Antibody mutations against an actinomycete anti-sigma factor antagonist

The target is an anti-sigma factor antagonist from Actinomycetes, possibly one domain of the full protein. The site spans an exposed strand, a helix and the acidic loop that follows it.

Target sequence: MTTPLEITVQHRDQAAVLAITGEIDMSNADRLRAALEAALLPDEQLVVDLTGVDYLDSSGLAVLLPQARRLRVLASAMLRKTLTVGGLTALTDVEFR

Starting antibody Fv: VH: QVQLVQSGAEVKKPGSSVKVSCKASGGSINKYSISWVRQAPGQGLEWMGWIIPVIDQTNYAQKFQGRVIITADESSNTAYMELNSLKSEDTAVYYCAKLPMGLSGPDSGGKKGYVDIWGQGTMVTVSS VL: DIVLTQTPLSLPVSLGDQASISCRSSQSVLNSFGKTRLHWYLQKPGQSPKLLIYKVSNRASGVPDRFSGSGSGTDFTLKISRVEAEDLGVYFCSQLGQLWSVTFGAGTKLELK

Predicted starting complex, target first:
């Protein structure tokens, strides 16, 4: 049984946004990785919207960190400690909302 | 080395439907966005839409909205394009392609993501 | 929707000629990150299209340096400094728009006189 995770591509401010809702753990991290790889270009940034993500563990960080310099991240304040301690905020712009 | 192999040519009558398959080998389609592009004889390229199989999301060109259905089947590693209510104007070669939209492609000296992969094309002829 | 207008539609050449192909978009194709996703494809006779130039001026892998792309805003140009027989075919400009939608120009057929 996999943890529920919704991933969509949305258009905002003349850019595509990868919008994510639910919880990210080992059961679904591979689907997040595949979606991210399908959307990224090497020298362009992708906005990843995690404001609908209530929980993210080390498996989710392992997906995001290798791509961090190509991401701009939106996240809920609930993820501040996890993303800061996990090192994502040191590698890219993370906006907490 | 991902390859996209399409189903064979089809001859259809007006008003019918066609469903073209696009099987990936050498990698999972869940790592790609797959586009469908058609080319009428002697004409240019028309993008029809894409699917991102891993999230089961599609985006269709306005011209084909309501007539095209793009799907994917992870278990068979195959994408499909179905075009309904065929007219003679739909006679074309139909390509599936991974266009330069992501990281999943051959490493070309640090130019990952700017690699395209095209199927061989499927001729669909609509005649009475 | 963005419309890409290519000129000329047919470009007869002799081998060794310089060739220049124009692509004009109906509106700016610059995205919010300052990047222009304007690409060129070559379709040789009997073949599927193949990426030639990405993001205005970057050559795809294996593309000879006689091909160059330039432009900004709405006006883009593909140049071939010395046409060779393997360069014959139809050239398409393309852009990646909202939600990664794709628009193609009508094509320019590069052919021998």
């Amino acid at each position: 049984m996999t943890t529920p995770l919704e991933i969509t591509v949305q258009h905002r401010d003349q850019a595509a946004v990868l919008a994510i809702t639910g919880e990210i753990d080992m059961s679904n991290a591979d689907r997040l990785r595949a979606a991210l790889e399908a959307a990224l270009l090497p020298d362009e940034q992708l906005v990843v919207d995690l404001t609908g993500v209530d929980y993210l563990d080390s498996s989710g960080l392992a997906v995001l960190l290798p791509q961090a310099r190509r991401l701009r991240v939106l996240a809920s304040a609930m993820l501040r400690k996890t993303l800061t301690v996990g090192g994502l905020t040191a590698l890219t712009d993370v906006e907490f909302r | 080395q991902v390859q996209l192999v399409q189903s064979g040519a089809e001859v259809k009558k007006p008003g019918s439907s066609v469903k073209v398959s696009c099987k990936a080998s050498g990698g999972s389609i869940n790592k790609y966005s797959i586009s469908w592009v058609r080319q009428a004889p002697g004409q240019g390229l028309e993008w029809m839409g894409w699917i991102i199989p891993v999230i089961d999301q599609t985006n269709y060109a306005q011209k084909f909205q309501g007539r095209v259905i793009i799907t994917a089947d992870e278990s068979s590693n195959t994408a499909y394009m179905e075009l309904n209510s065929l007219k003679s104007e739909d006679t074309a070669v139909y390509y599936c392609a991974k266009l330069p939209m992501g990281l999943s492609g051959p490493d070309s000296g640090g130019k990952k993501g700017y690699v395209d992969i095209w199927g061989q094309g499927t001729m669909v002829t609509v005649s009475s | 929707d963005i419309v890409l207008t290519q000129t000329p539609l047919s470009l007869p050449v002799s081998l060794g000629d310089q060739a220049s192909i124009s692509c004009r978009s109906s509106q700016s194709v610059l995205n919010s990150f300052g990047k222009t996703r304007l690409h060129w494809y070559l379709q040789k006779p009997g073949q599927s299209p193949k990426l030639l130039i990405y993001k205005v001026s970057n050559r795809a892998s294996g593309v000879p340096d006689r091909f160059s792309g330039s432009g900004s805003g709405t006006d883009f140009t593909l140049k071939i400094s010395r046409v060779e027989a393997e360069d014959l075919g139809v050239y398409f400009c393309s852009q990646l728009g909202q939600l990664w939608s794709v628009t193609f120009g009508a094509g320019t057929k590069l052919e021998l006189k």

Numbering runs sequentially along each chain, not by an antibody scheme. Nothing here is measured in a lab: structures and outcomes are both computed. Each mutant is built on and compared with the incumbent, the best design so far. Antibody residues are labelled heavy-chain or light-chain; all others are the target's.

The first mutant has leucine in place of light-chain Phe33, in CDR-L1, and performs about the same in silico. The phenylalanine rests against Gln45, whereas leucine only grazes Glu44 and Gln45. That ring contact seems to contribute little here, and the starting design remains the incumbent.

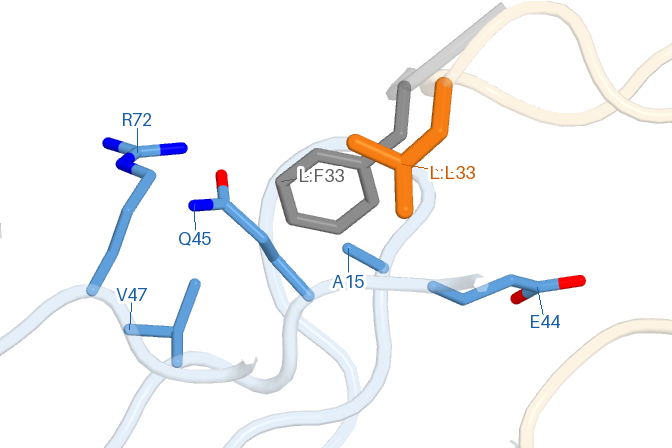
Leucine in place of light-chain Phe33 near Glu44 and Gln45, with the old side chain gray, the new one orange and target residues blue. The close-ups each come from a single predicted structure, whose polar contacts are dashed; a bond that most other predictions lack is treated as absent in the text.

With phenylalanine in place of both heavy-chain Val54 and Ile55, in CDR-H2, the antibody is predicted to bind far more weakly. The valine lies against helix residues Arg31, Ala34 and Ala35, its backbone hydrogen-bonded to Arg31, while the isoleucine covers Ile7 and Thr8 on the strand. The mutant cannot be placed reliably on the target. Two rings may be too bulky, but either mutation could be responsible.

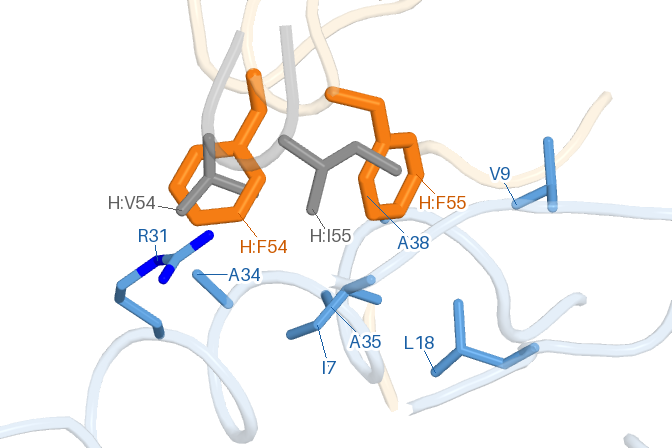
Phenylalanine in place of heavy-chain Val54 and Ile55, with Ile7, Arg31, Ala34 and Ala35.

Glycine in place of light-chain Arg37, in CDR-L1, underperforms in silico. Arginine lies along Glu44 and forms a salt bridge with it; glycine, lacking a side chain, makes no lasting contact. Heavy-chain contacts with Arg31 and Glu37 also go, so the charge pair may help steady the wider interface.

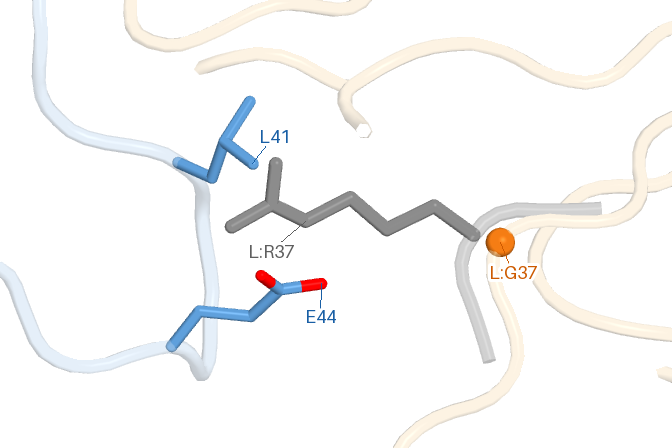
Glycine in place of light-chain Arg37, with Leu41 and Glu44.

Next is arginine in place of heavy-chain Leu99, in CDR-H3, which is predicted to bind more tightly. The leucine has no consistent contact, but the longer arginine reaches Leu41 and hydrogen-bonds to the Ala38 backbone. This plausibly suits the end of a helix, where carbonyls are free to accept hydrogen bonds. The light chain also gains contacts with Asp13, Pro42 and Val47, while heavy-chain Leu103 loses its backbone bonds to Glu37 and Leu40. This mutant becomes the incumbent.

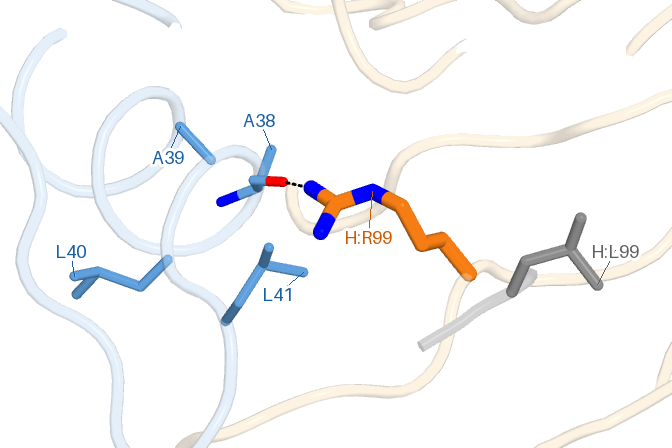
Arginine in place of heavy-chain Leu99, with Ala38, Leu40 and Leu41.

Putting glycine in place of light-chain Leu99, in CDR-L3, gives much weaker predicted binding. This leucine stretches across Val9, Gln10 and His11, and glycine offers only a backbone hydrogen bond to His11. Uncovering the strand is the likely cost, and a salt bridge gained between light-chain Lys55 and Asp43 does not make up for it.

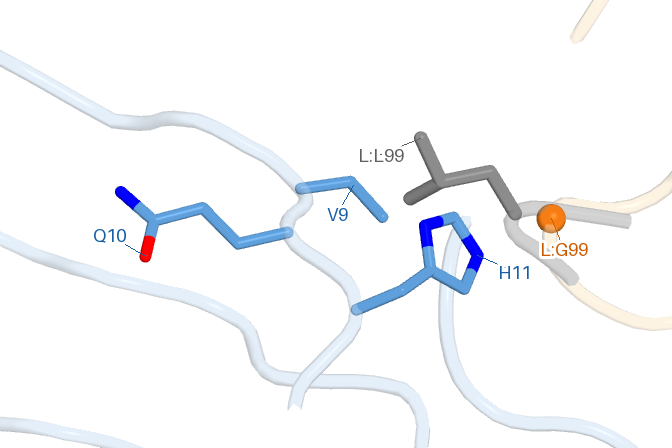
Glycine in place of light-chain Leu99, with Val9, Gln10 and His11.

Alanine in place of heavy-chain Leu103, in CDR-H3, leaves predicted binding essentially unchanged. In the incumbent this leucine merely brushes Arg70, and alanine holds no contact, so there is apparently little to lose. The leucine stays.

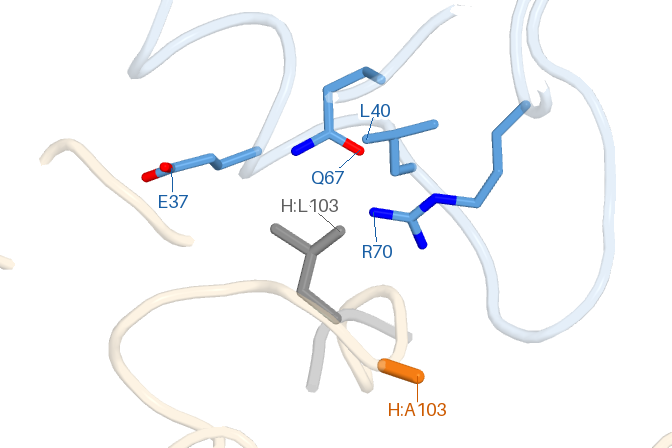
Alanine in place of heavy-chain Leu103, with Glu37, Leu40, Gln67 and Arg70.

A mutant with glutamate in place of heavy-chain Val54 is predicted to bind more weakly. Glutamate forms a salt bridge with Arg31 and still touches Ala34, but gives up valine's backbone hydrogen bond to Arg31 and its contact with Ala35. An exposed charge pair competes with water, and here it seems worth less than a close nonpolar fit.

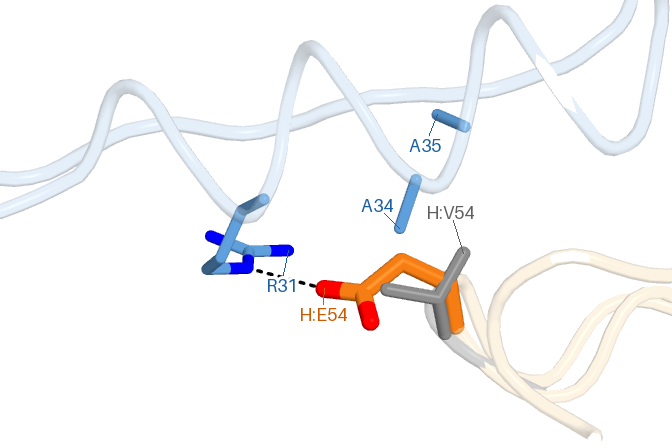
Glutamate in place of heavy-chain Val54, with Arg31, Ala34 and Ala35.

Tyrosine in place of light-chain Arg37 falls behind the incumbent in silico. It touches and hydrogen-bonds to Glu44, but arginine's salt bridge and its contact with Leu41 are gone, and heavy-chain Val54 loses hold of Arg31. Together with the glycine mutant, this suggests that the position needs positive charge as well as reach.

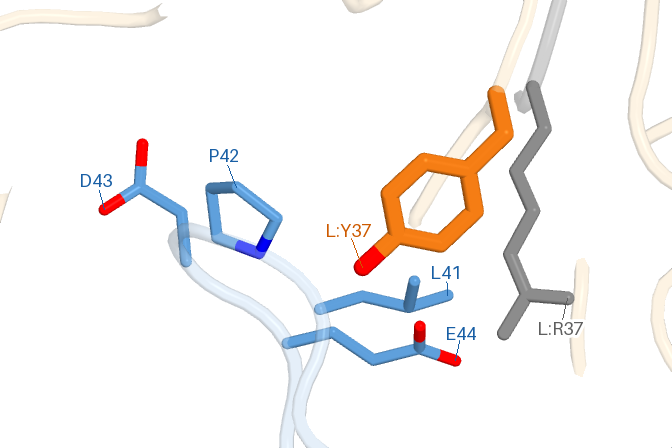
Tyrosine in place of light-chain Arg37, with Leu41 and Glu44.

With glycine in place of light-chain Ser32, in CDR-L1, predicted binding hardly moves. Serine's hydrogen bond to the Asp13 backbone gives way to a backbone-to-backbone bond with Gln14, which looks like an even trade. The incumbent keeps its serine.

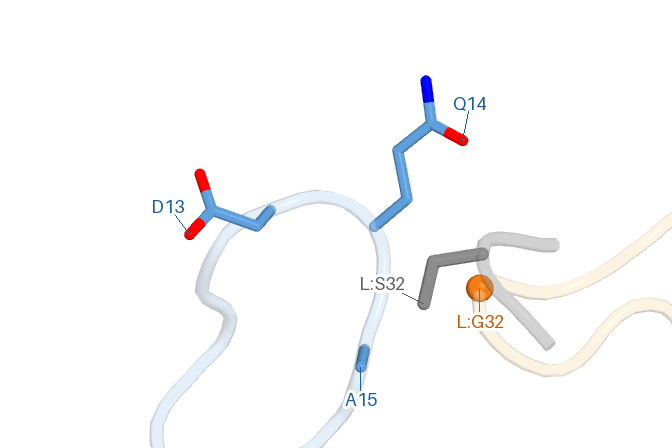
Glycine in place of light-chain Ser32, with Asp13 and Gln14.

Tyrosine in place of heavy-chain Leu103, combined with asparagine in place of light-chain Lys35 in CDR-L1, outperforms the incumbent in silico. Where leucine only skims Arg70, the broad ring settles against Glu37, Leu40 and Gln67. Asparagine touches Glu44 just as lysine does. Heavy-chain Lys31 also gains a salt bridge with Glu37, and heavy-chain Met101 moves against that glutamate. Fuller coverage of the helix is a plausible explanation, though neither mutation is tested alone. Both carry forward.

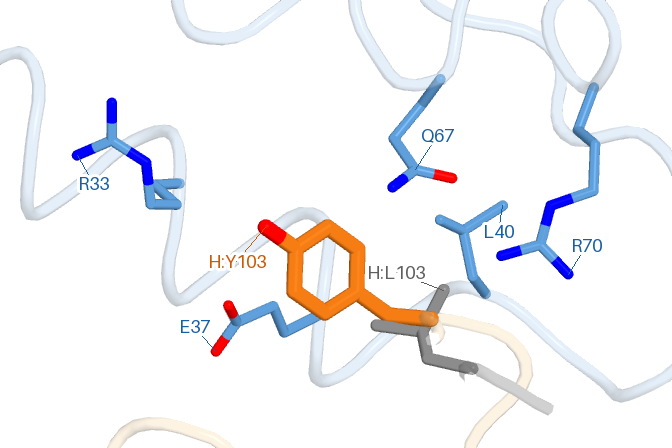
Tyrosine in place of heavy-chain Leu103, with Glu37, Leu40 and Gln67.

On this new incumbent, glycine in place of light-chain Leu99 is predicted to bind far more weakly. Leucine's coverage of Val9, Gln10 and His11 shrinks to a faint touch on His11, and heavy-chain Lys31 loses its salt bridge with Glu37. The same result on two backgrounds argues that this side chain is an anchor.

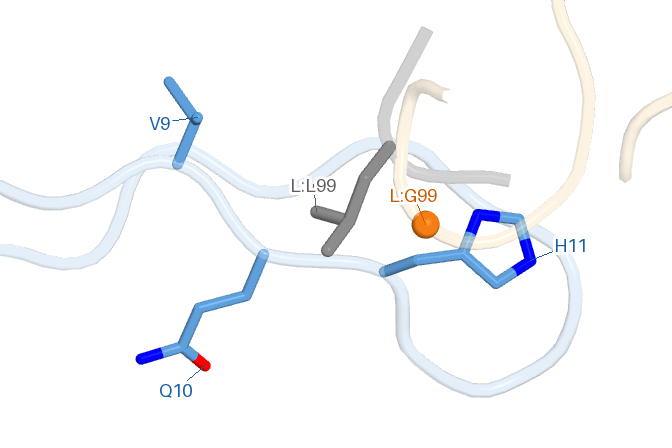
Glycine in place of light-chain Leu99, alongside Val9, Gln10 and His11.

Valine in place of heavy-chain Ile55, together with serine in place of heavy-chain Gly102 in CDR-H3, underperforms by a wide margin in silico. Valine, one carbon shorter, keeps Ile7 but loses Thr8, and neighbouring heavy-chain Val54 lets go of Arg31. Glycine's backbone hydrogen-bonds to Leu40 and Arg70, whereas serine only contacts Pro42. A side chain may obstruct that close backbone approach, but the two effects cannot be separated.

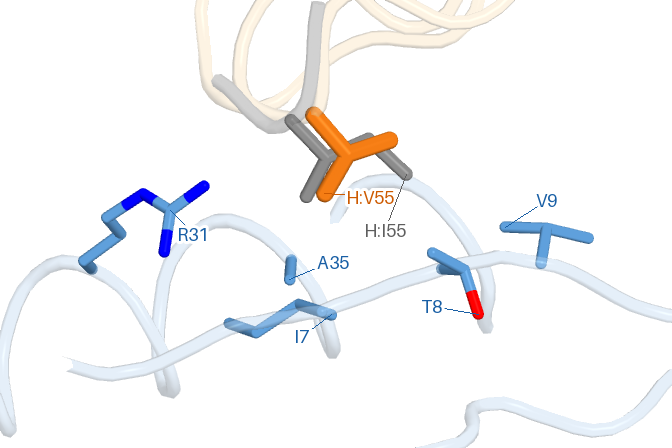
Valine in place of heavy-chain Ile55, with Ile7, Thr8 and Arg31.

Arginine in place of heavy-chain Lys31, in CDR-H1, is predicted to bind more tightly. Both residues lie against Glu37 and form a salt bridge with it, and arginine actually drops lysine's contact with Ala34. The contacts therefore do not explain the gain, although arginine's flat guanidinium group can pair particularly well with a carboxylate. This mutant takes over as the incumbent.

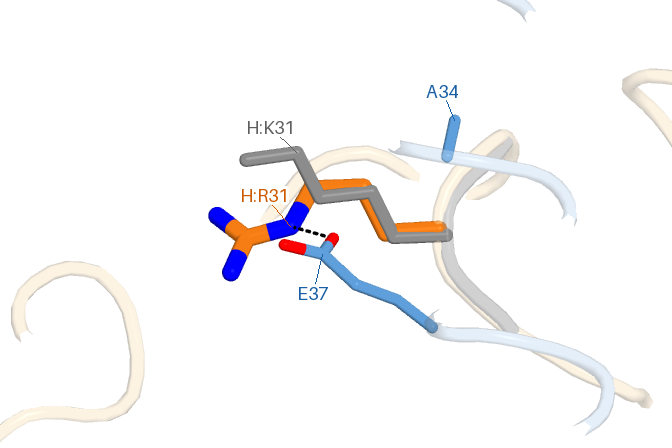
Arginine in place of heavy-chain Lys31, with Ala34 and Glu37.

Weaker binding is predicted for leucine in place of light-chain Lys55, in CDR-L2. Lysine hydrogen-bonds to the Asp43 backbone and touches Glu44, while leucine simply leans on Asp43. CDR-L1 picks up hydrogen bonds to both acidic residues, but heavy-chain Gly102 loses its bond to Leu40. A nonpolar side chain is probably a poor match for this negatively charged loop.

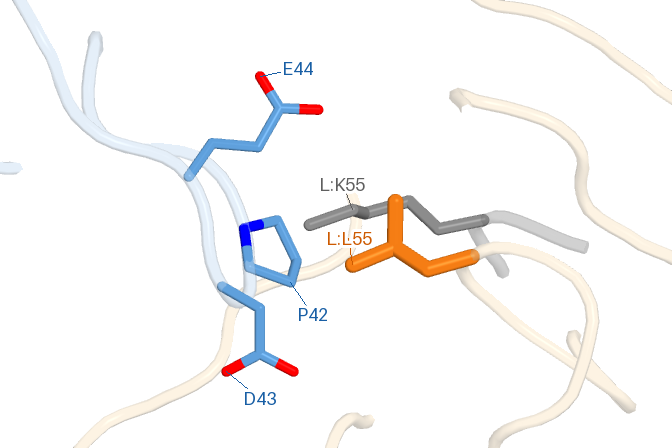
Leucine in place of light-chain Lys55, with Pro42, Asp43 and Glu44.

A mutant with valine in place of heavy-chain Ile55 and threonine in place of heavy-chain Gly105, in CDR-H3, is predicted to bind much more weakly. Valine again holds Ile7 without Thr8, and threonine loses glycine's marginal contact with Gln67. The bond between heavy-chain Gly102 and Leu40 goes too, as does light-chain Leu99's contact with Val9. Valine is a suspect, since both mutants containing it fare poorly, but each also replaces a glycine that may shape CDR-H3.

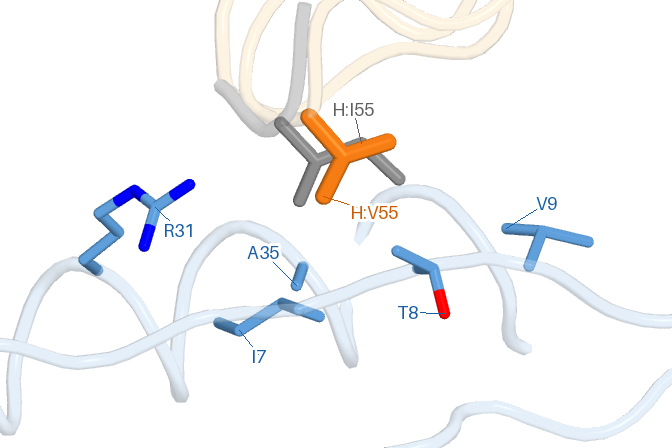
Valine in place of heavy-chain Ile55, alongside Ile7, Thr8 and Val9.

Tyrosine in place of heavy-chain Ile52, in CDR-H2, with isoleucine in place of light-chain Phe33, heavily underperforms in silico. The original isoleucine scarcely reaches Val9 and Ala38; tyrosine presses against Val9, Ala35, Ala38 and Ala39 and hydrogen-bonds to the backbones of Ala35 and Ala39. However, heavy-chain Tyr103 loses Glu37 and Gln67, and heavy-chain Gly102 loses Arg70. On the light chain, phenylalanine's seat on Val47 and Arg72 dwindles to glancing contacts with Gln45 and Arg72. The new tyrosine may push CDR-H3 out of position, or the lost phenylalanine may matter on this background.

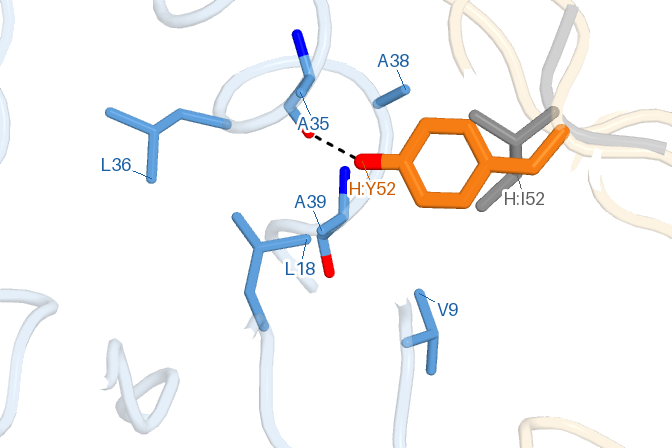
Tyrosine in place of heavy-chain Ile52, with Val9, Ala35, Ala38 and Ala39.

The best design overall carries heavy-chain Arg31, Arg99 and Tyr103 with light-chain Asn35. It is predicted to bind far more tightly than the starting antibody, and its interface is modelled with confidence.

Final sequence: VH: QVQLVQSGAEVKKPGSSVKVSCKASGGSINRYSISWVRQAPGQGLEWMGWIIPVIDQTNYAQKFQGRVIITADESSNTAYMELNSLKSEDTAVYYCAKRPMGYSGPDSGGKKGYVDIWGQGTMVTVSS VL: DIVLTQTPLSLPVSLGDQASISCRSSQSVLNSFGNTRLHWYLQKPGQSPKLLIYKVSNRASGVPDRFSGSGSGTDFTLKISRVEAEDLGVYFCSQLGQLWSVTFGAGTKLELK

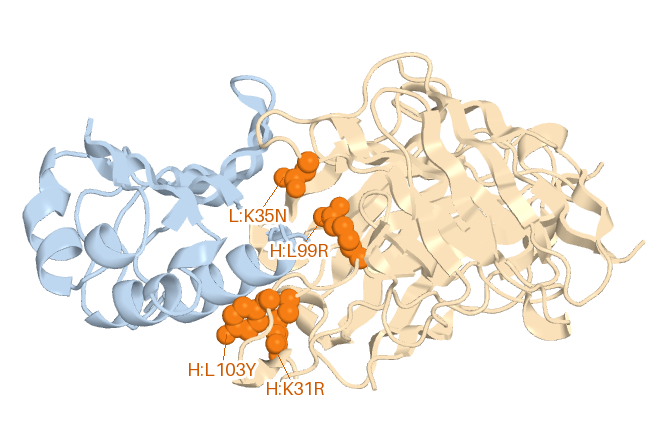
The final complex, with the target pale blue, the antibody pale orange and side chains that differ from the start as orange spheres.

For this target, the predictions favor nonpolar coverage of the strand and nearby helix face: heavy-chain Val54 on Arg31, Ala34 and Ala35, heavy-chain Ile55 on Ile7 and Thr8, and light-chain Leu99 across Val9 to His11. Light-chain Trp100 also sits on Val9, Ala16 and Ala39, but is untested. Around the acidic residues they favor long, positive side chains, with heavy-chain Arg31 at Glu37, light-chain Arg37 at Glu44 and light-chain Lys55 at Asp43. In CDR-H3, they favor heavy-chain Arg99 reaching Leu41 and, less certainly, heavy-chain Tyr103 against Leu40 and glycine at heavy-chain 102 for its backbone bonds.

They disfavor uncovering the strand, removing the positive charge at light-chain 37 or 55, and trading heavy-chain Val54's fit for a salt bridge. Aromatic bulk in CDR-H2, a shorter side chain at heavy-chain 55 and replacement of CDR-H3 glycines also look risky, though that evidence comes only from double mutants.